A surface rich in alanine gives a binder little to grip. Its methyl groups reward only a close fit, and much of its hydrogen-bonding capacity lies in the main chain. The site considered here, on a DUF3168 domain-containing protein from Paracoccaceae, combines such a helical surface with an adjoining, largely nonpolar loop. The binder is a 121-residue nanobody, and both chains are numbered sequentially. All structures and binding outcomes are computational estimates, and none has been measured.

Target sequence: MSYQSAAALQAALFTQLSADAVLAALLPDGIFDAPPPGTPQGSYCVIGAESVIDRSDSSGPGAEHRVEFCVVSDASGFATAKAAAARISQILPDTQPALSTGRVVAIWFHEARARRLEGGAVRRIDLKFRIRIEG

Starting nanobody: EVQLVESGGGLVQPGGSLRLSCAASGSSFSISLLAWYRQAPGKGRELVAGIDSGGSAFYADSVKGRFTISRDNAKNTLYLQMNSLRPEDTAVYYCAFKVIDYRTLSTRFYWGQGTLVTVSS

Co-folded model of the target and the binder:
Amino acid sequence: MSYQSAAALQAALFTQLSADAVLAALLPDGIFDAPPPGTPQGSYCVIGAESVIDRSDSSGPGAEHRVEFCVVSDASGFATAKAAAARISQILPDTQPALSTGRVVAIWFHEARARRLEGGAVRRIDLKFRIRIEG
Amino acid sequence: EVQLVESGGGLVQPGGSLRLSCAASGSSFSISLLAWYRQAPGKGRELVAGIDSGGSAFYADSVKGRFTISRDNAKNTLYLQMNSLRPEDTAVYYCAFKVIDYRTLSTRFYWGQGTLVTVSS
């Protein structure tokens, strides 16, 4: 049960992020659920690593998914990367993606880490969210 | 395959106006965003304006109130009306649209060749 929802959740998160026009405009170099071949340049997001923790209780089965979003931008400073990360953080908690099995109960911001790459030319923000699924 | 062709660029004096057009042809998979970007010499590509499938438009702060994005779905054409042009608007303007590939769970933009806009006395 708990890991069975992982593939459906990732597809649903991709669909939610891809449907947002403001986020799409901030990330013209793509949104991906896995790193594409080669290194994209510009401003993009990869939906990345996931872990699943069994949170079943006396009321029934449940799981907590932790999903990472990697935002990368070569735009000047952190402005574009931060804007995209902020938009993702606005979209996700209000989202209830439809799943084939289980139900998303809530989505919470967990952690963000910002770092500079390529001598400061590229900005990267790693976001992690906690997602409670029941059923 | 999708092809985008921009037109309408040229030389214009400060305060003048231009209207850019972008004709799209080929199969359309899932068009959720049409947008104009621009790139000035020595700078990165920046968003100018976008319009979603429902017709909601949004603009970069630097052009808000001066530029208007619109689309004609019957003609598969995207427009950018540029008024009150300034020298800092000088750039190559690109139209773009977003494709969502549900098989690979990825998005990408398709880009036109660009049309040059020069704002100079």

In the starting model, the nanobody's CDR3 covers target helix residues A11, F14 and S18 and runs alongside target loop residues I31, F32 and D33. CDR1, CDR2, the framework and the ends of CDR3 surround target A21, A24, A25 and P28. Every mutation is in the nanobody, and each variant is compared with its parent, the best design up to that point.

## Variant 1: S106W

S106W is predicted to come out behind the parent. Binder S106, in CDR3, rests against target F32, but with tryptophan there the complex cannot be modelled with confidence. An indole might be expected to suit an aromatic neighbor, yet it may be too bulky for this stretch of CDR3, which pairs closely with the target's backbone.

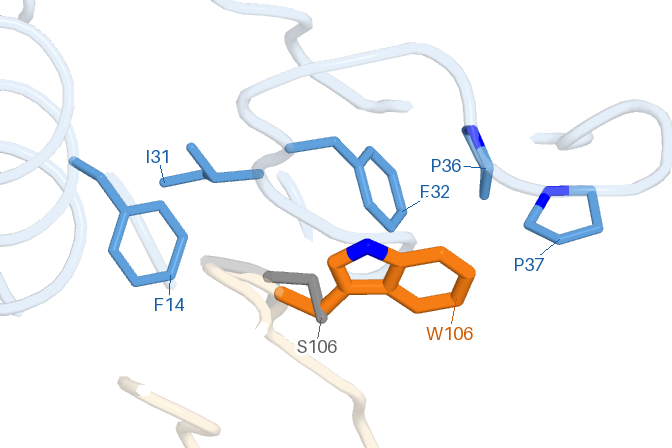
S106W near target F14, I31 and F32, with the old side chain in gray, the new one in orange and target residues in blue. In every panel, a dashed line is a polar contact in that particular model; the text follows the consensus of the predictions, so the two can differ.

## Variant 2: D52F

Calculations on D52F suggest poorer binding. Binder D52, in CDR2, only grazes target A21, and the variant has no reliable bound arrangement. Phenylalanine could in principle cover that methyl group, and the contacts do not explain the setback.

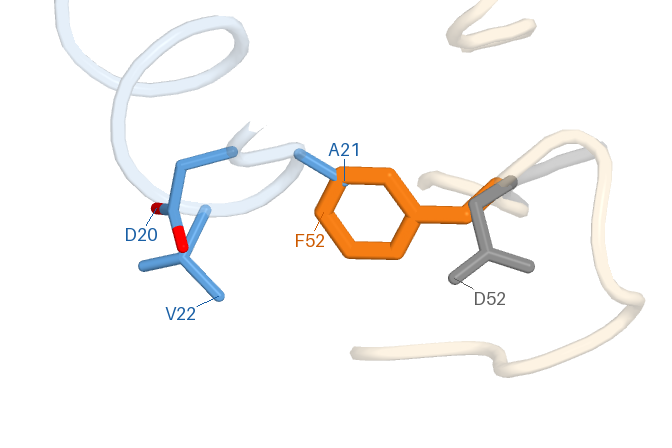
D52F laid onto the parent's pose, near target D20, A21 and V22.

## Variant 3: F109H

For F109H, the prediction is a large improvement. Binder F109, in CDR3, lies against target A24 and P28. Histidine keeps the contact with P28 and forms a hydrogen bond to the backbone of A24. The gain probably arises because imidazole offers both a flat face for the proline and an NH for a main-chain carbonyl, which a phenyl ring cannot satisfy. This variant becomes the parent.

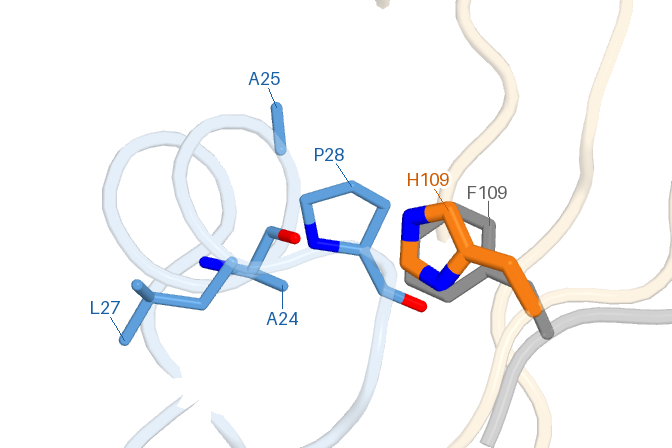
F109H beside target A24, A25, L27 and P28.

## Variant 4: G54R

Following G54R, the nanobody is expected to bind about as strongly as before. Neither glycine nor arginine at this CDR2 position makes lasting contact with the target, so the added charge probably faces solvent. Binder H109 picks up some packing against target A24, without evident benefit, and the mutation is not kept.

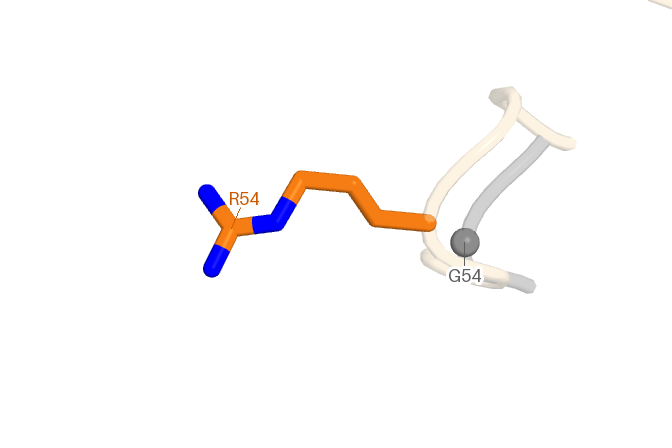
G54R, with no target residue close enough to be drawn.

## Variant 5: L34V/F58L

In silico, L34V/F58L looks like a large downgrade. Binder position 34, in CDR1, stays clear of the target with either residue. Binder F58, in CDR2, spans target A21, V22 and A25, whereas leucine reaches only A21, and binder L33 also loses its contact with A21. Thinner coverage of the helix is a plausible cause, although this variant cannot separate the two mutations.

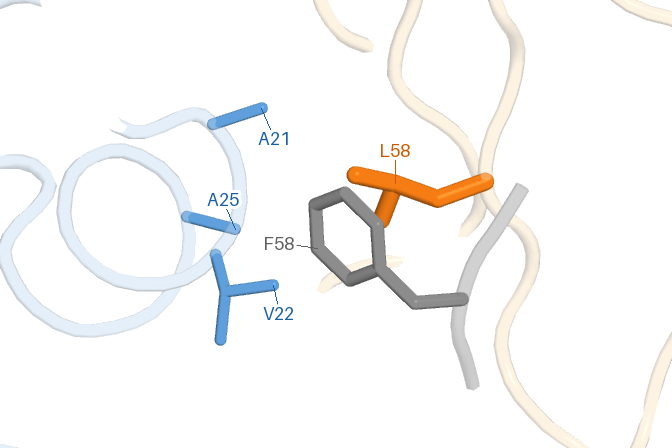
The F58L mutation of this variant, beside target A21, V22 and A25.

## Variant 6: D52V/S106K

With D52V/S106K, predicted affinity worsens sharply. The mutations put a branched hydrocarbon where binder D52 skirts target A21, and a long cation where binder S106 meets target F32. No dependable model of the complex results. Both positions have already responded badly to other substitutions, so either could be responsible.

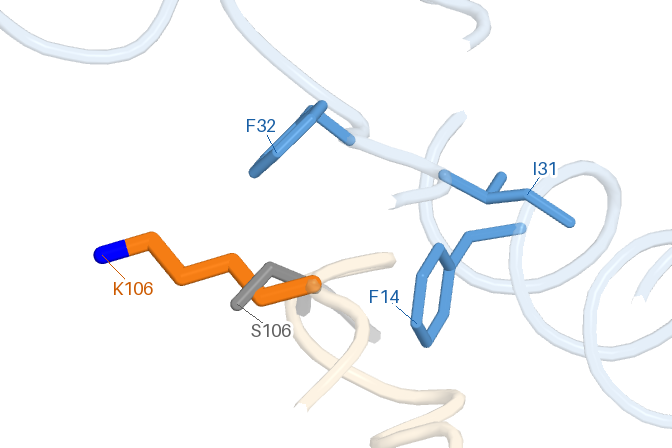
The S106K mutation, laid onto the parent's pose, near target F14, I31 and F32.

## Variant 7: F58L

Tested alone, F58L should fall far behind the parent. The phenyl ring that covers target A21, V22 and A25 is removed, and the placement of the nanobody becomes uncertain. F58L is thus sufficient for a large predicted loss without L34V, perhaps because this parent relies on the broad ring to seat itself on the helix.

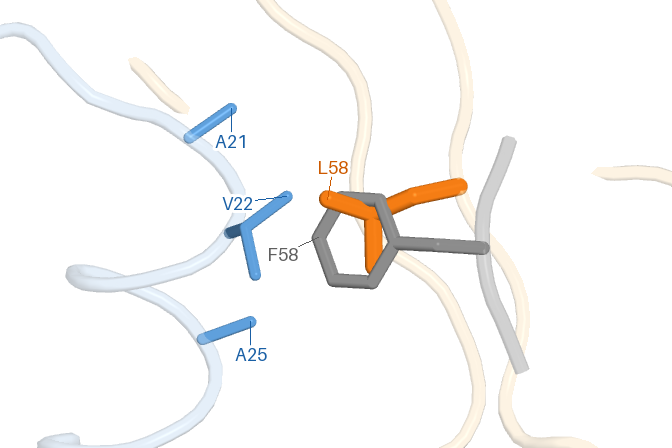
F58L beside target A21, V22 and A25.

## Variant 8: L105I/S106R

Modelling L105I/S106R suggests much poorer binding. In the parent, binder L105 packs against target A11, F14 and D33 and shares a main-chain hydrogen bond with D33, while binder S106 touches target F32. The variant yields no trustworthy complex. Branching next to the backbone at 105, or bulk and charge at 106, could disturb this close pairing.

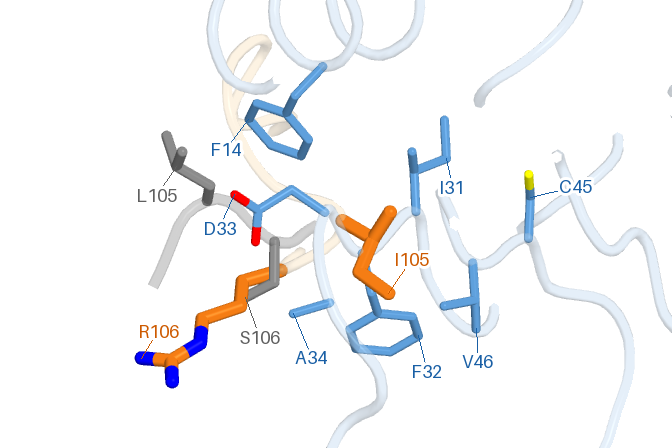
L105I/S106R laid onto the parent's pose, near target F14, I31, F32 and D33.

## Variant 9: I100R

The computed verdict on I100R is a large setback. Binder I100, in CDR3, sits against target F14 and S18, and with arginine the nanobody finds no well-defined position. A compact hydrocarbon suits the face of a phenyl ring, and a long, charged side chain is probably costly to bury in its place.

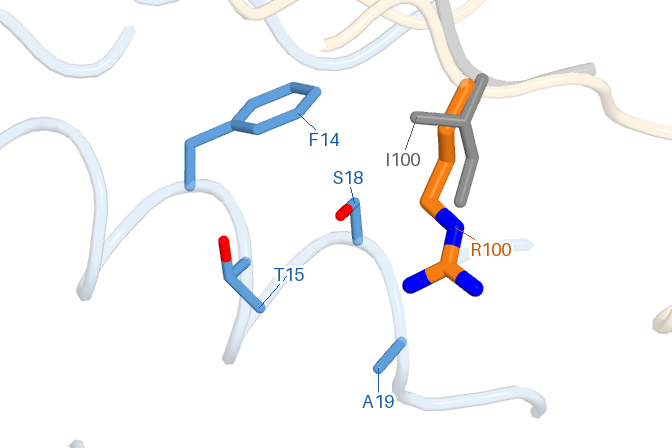
I100R beside target F14, T15, S18 and A19.

## Variant 10: F58L/K98Y

Following F58L/K98Y, the nanobody is predicted to bind more strongly. Binder L58 touches target A21 and V22 but gives up the contact that phenylalanine made with A25. In CDR3, binder K98 hydrogen-bonds to the backbone of target S18 and packs against A24. Tyrosine preserves both interactions and adds packing against S18.

Because F58L alone is strongly unfavorable in the same parent, the recovery can be assigned to K98Y. Its rigid ring probably covers the helix better while still delivering a hydrogen-bond donor, and without burying a charge. Whether Y98 would fare better still alongside F58 is untested. Both mutations pass into the new parent.

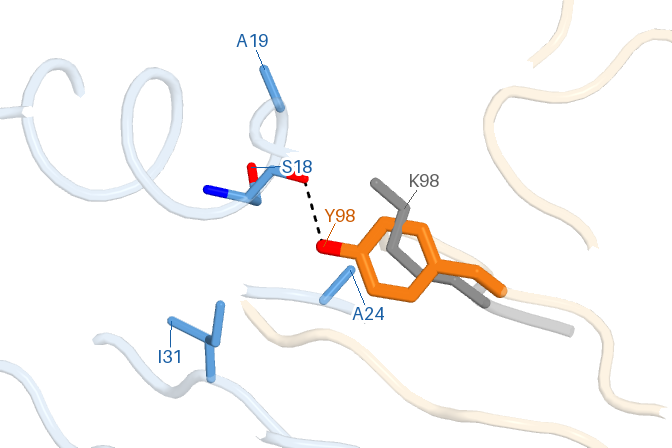
The K98Y mutation beside target S18, A19, A24 and I31.

## Variant 11: T107A

Examined computationally, T107A looks like a downgrade. Binder T107, in CDR3, packs against target F14 and bonds to the backbone of target I31 through both its main chain and its hydroxyl. Alanine retains the packing and the main-chain pairing but has no hydroxyl, and binder H109 also loses its hydrogen bond to target A24. The threonine therefore appears to steady CDR3 along the target loop.

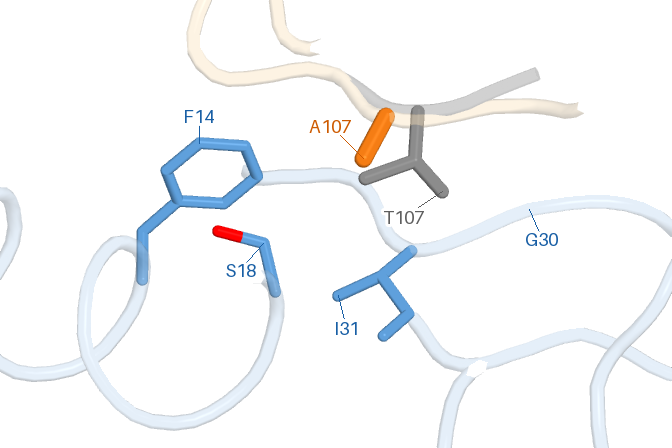
T107A beside target F14, S18, G30 and I31.

## Variant 12: L33F

With L33F, predicted affinity improves. In the current parent, binder L33, in CDR1, contacts target A21 and A24. Phenylalanine extends this coverage to A25, and binder T107 gains contact with target S18. A broad, flat ring is a reasonable match for a shallow patch of methyl groups, and it may partly replace the coverage of A25 surrendered at position 58. This variant becomes the parent.

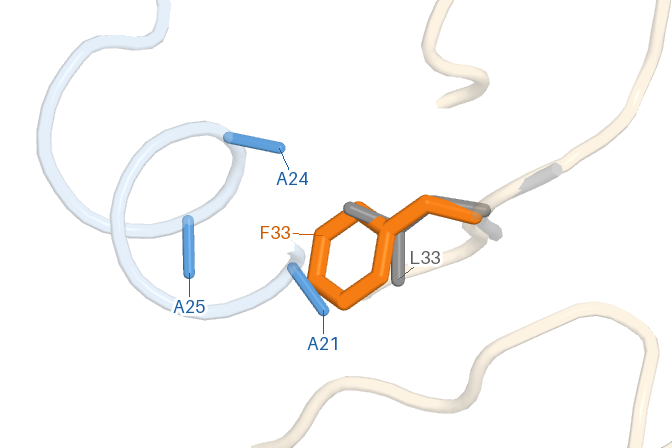
L33F beside target A21, A24 and A25.

## Variant 13: F33D

F33D should place the nanobody far behind the parent. Where the ring covered target A21, A24 and A25, aspartate scarcely reaches A21. Binder L58 also loses target A21, and binder T107 loses target S18. A short carboxylate has no charged partner among these alanines, and its introduction seems to loosen the neighboring packing.

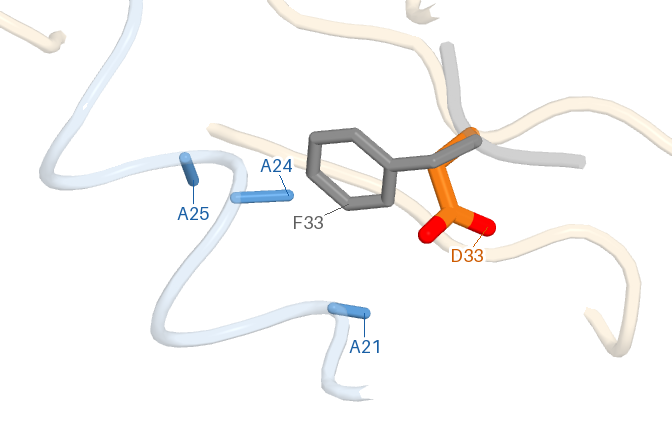
Binder mutation F33D beside target A21, A24 and A25.

## Variant 14: L105F

Calculations on L105F suggest essentially unchanged binding. In this parent, binder L105 packs against target F14 and D33. Phenylalanine keeps these contacts and the main-chain hydrogen bond to D33, and also reaches target A11. The position evidently has room for a ring, but the added contact brings no clear advantage, so leucine stays.

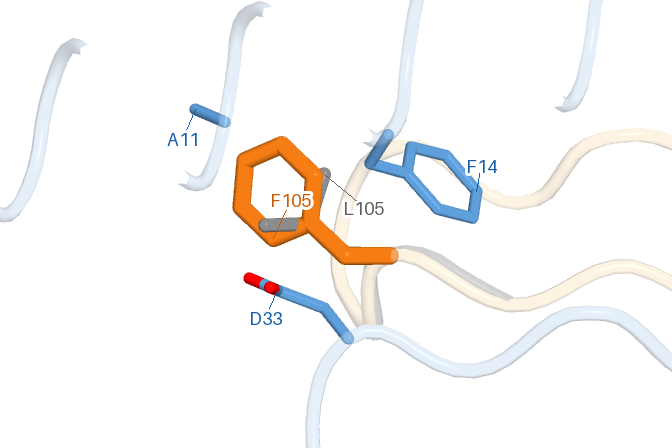
L105F beside target A11, F14 and D33.

## Variant 15: F33P

F33P amounts to a large predicted setback. Proline makes no persistent contact with the target, leaving the patch at A21, A24 and A25 without its aromatic cover, and binder L58 again loses A21. Although proline is nonpolar, its ring folds back onto the main chain, so it probably lacks the reach and may also distort CDR1.

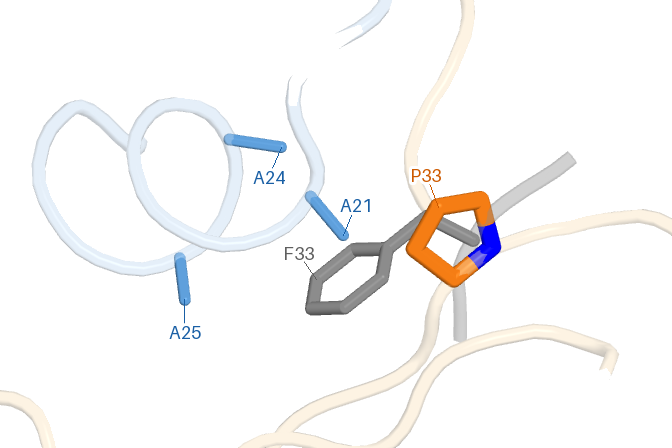
F33P beside target A21, A24 and A25.

## Variant 16: L105I/T107I

Following L105I/T107I, the nanobody is expected to bind much more weakly. Binder L105 and T107 both pack against target F14, and they pair with the backbone of target D33 and I31, respectively. With isoleucine at both, the bound arrangement is unresolved. Loss of the threonine hydroxyl would be consistent with T107A, but L105I, never tested alone, may also contribute.

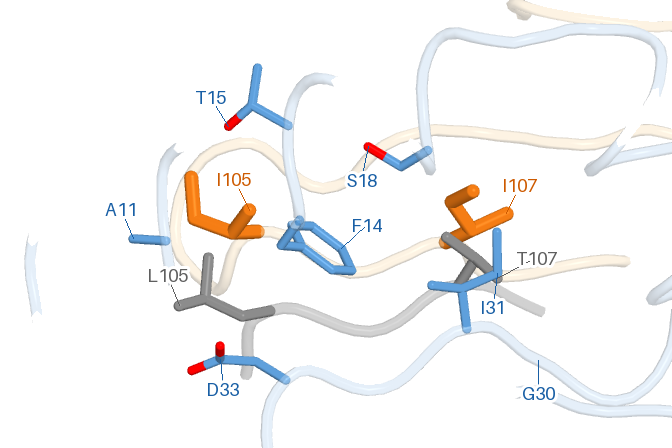
L105I/T107I laid onto the parent's pose, near target F14, S18, I31 and D33.

## Variant 17: I100S/L105W

In the models, I100S/L105W looks like a large downgrade. Serine at binder position 100 loses isoleucine's packing against target F14 and only brushes S18. Binder W105 contacts target A11, F14 and D33 and keeps the main-chain bond, while binder H109 gains packing against target A24. Since F105 makes the same contacts at no predicted cost, I100S is the likelier cause, though a penalty from the larger indole cannot be excluded.

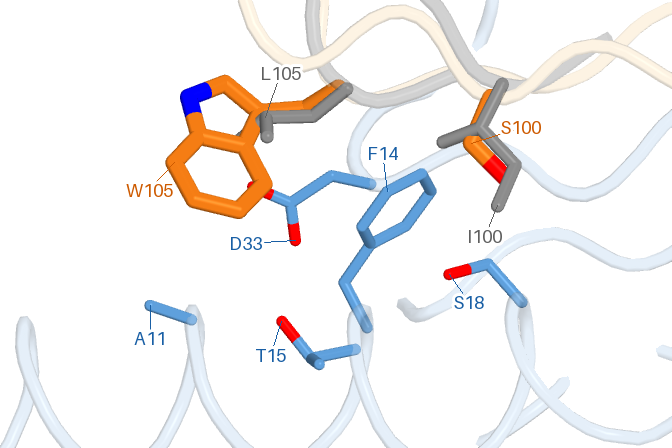
I100S/L105W beside target A11, F14, T15, S18 and D33.

## Variant 18: F33V

With F33V, computed affinity worsens greatly. Valine still touches target A21 and A24 but misses A25, while binder L58 loses target A21 and binder T107 loses target S18. Nonpolar character alone thus seems insufficient at binder position 33, and the side chain probably needs enough reach to fill the space above the alanines.

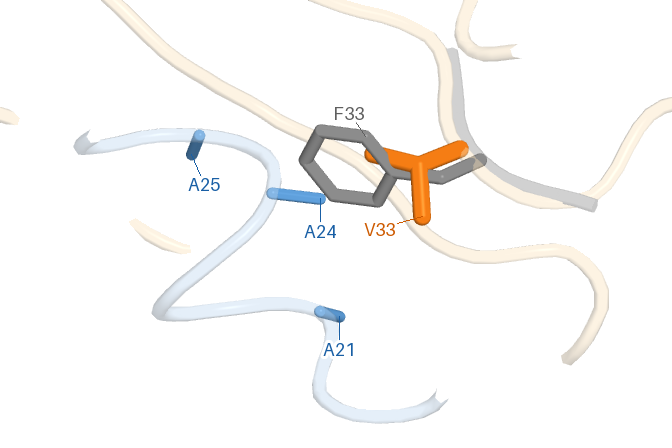
F33V beside target A21, A24 and A25.

## The resulting design

The best design overall is variant 12, which carries L33F/F58L/K98Y/F109H. It is predicted to bind far better than the starting nanobody, and its interface is modelled with confidence.

Final sequence: EVQLVESGGGLVQPGGSLRLSCAASGSSFSISFLAWYRQAPGKGRELVAGIDSGGSALYADSVKGRFTISRDNAKNTLYLQMNSLRPEDTAVYYCAFYVIDYRTLSTRHYWGQGTLVTVSS

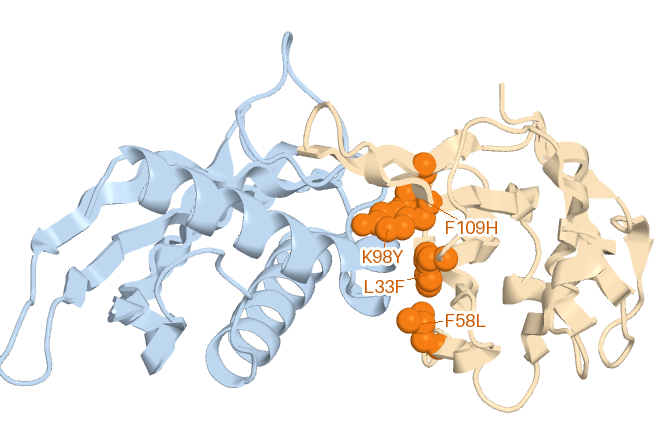
The final complex, with the target in pale blue, the binder in pale orange and the side chains that differ from the start as orange spheres.

## Requirements of the site

On the helical surface, the predictions favor broad nonpolar coverage. Binder position 33 does best with phenylalanine over target A21, A24 and A25, and poorly with aspartate, proline or valine. Position 100 favors a compact hydrophobe such as isoleucine against target F14, while position 105 accepts leucine or phenylalanine. Leucine at 58, against target A21 and V22, is supported only in the company of Y98.

The favored polar groups are neutral donors directed at the target's main chain. Binder Y98 bonds to S18, T107 to I31, and H109, in the final model, to A24 and P28, each while also packing against the target. Main-chain pairing of binder residues 105 and 107 with target D33 and I31 aligns CDR3 along the loop. Framework residues Y37, L47 and W111 complete the interface around target A25 and P28, with Y37 bonding to the backbone of A25, although their importance is untested.

The predictions disfavor charge on the nonpolar patches, short side chains at binder positions 33 and 100, and removal of the T107 hydroxyl. They also argue for retaining S106 and D52, since every variant that alters either fares worse, although the cause is less certain. Added bulk is favored chiefly where it covers the alanine-rich helix or carries a hydrogen-bond donor to the target's backbone.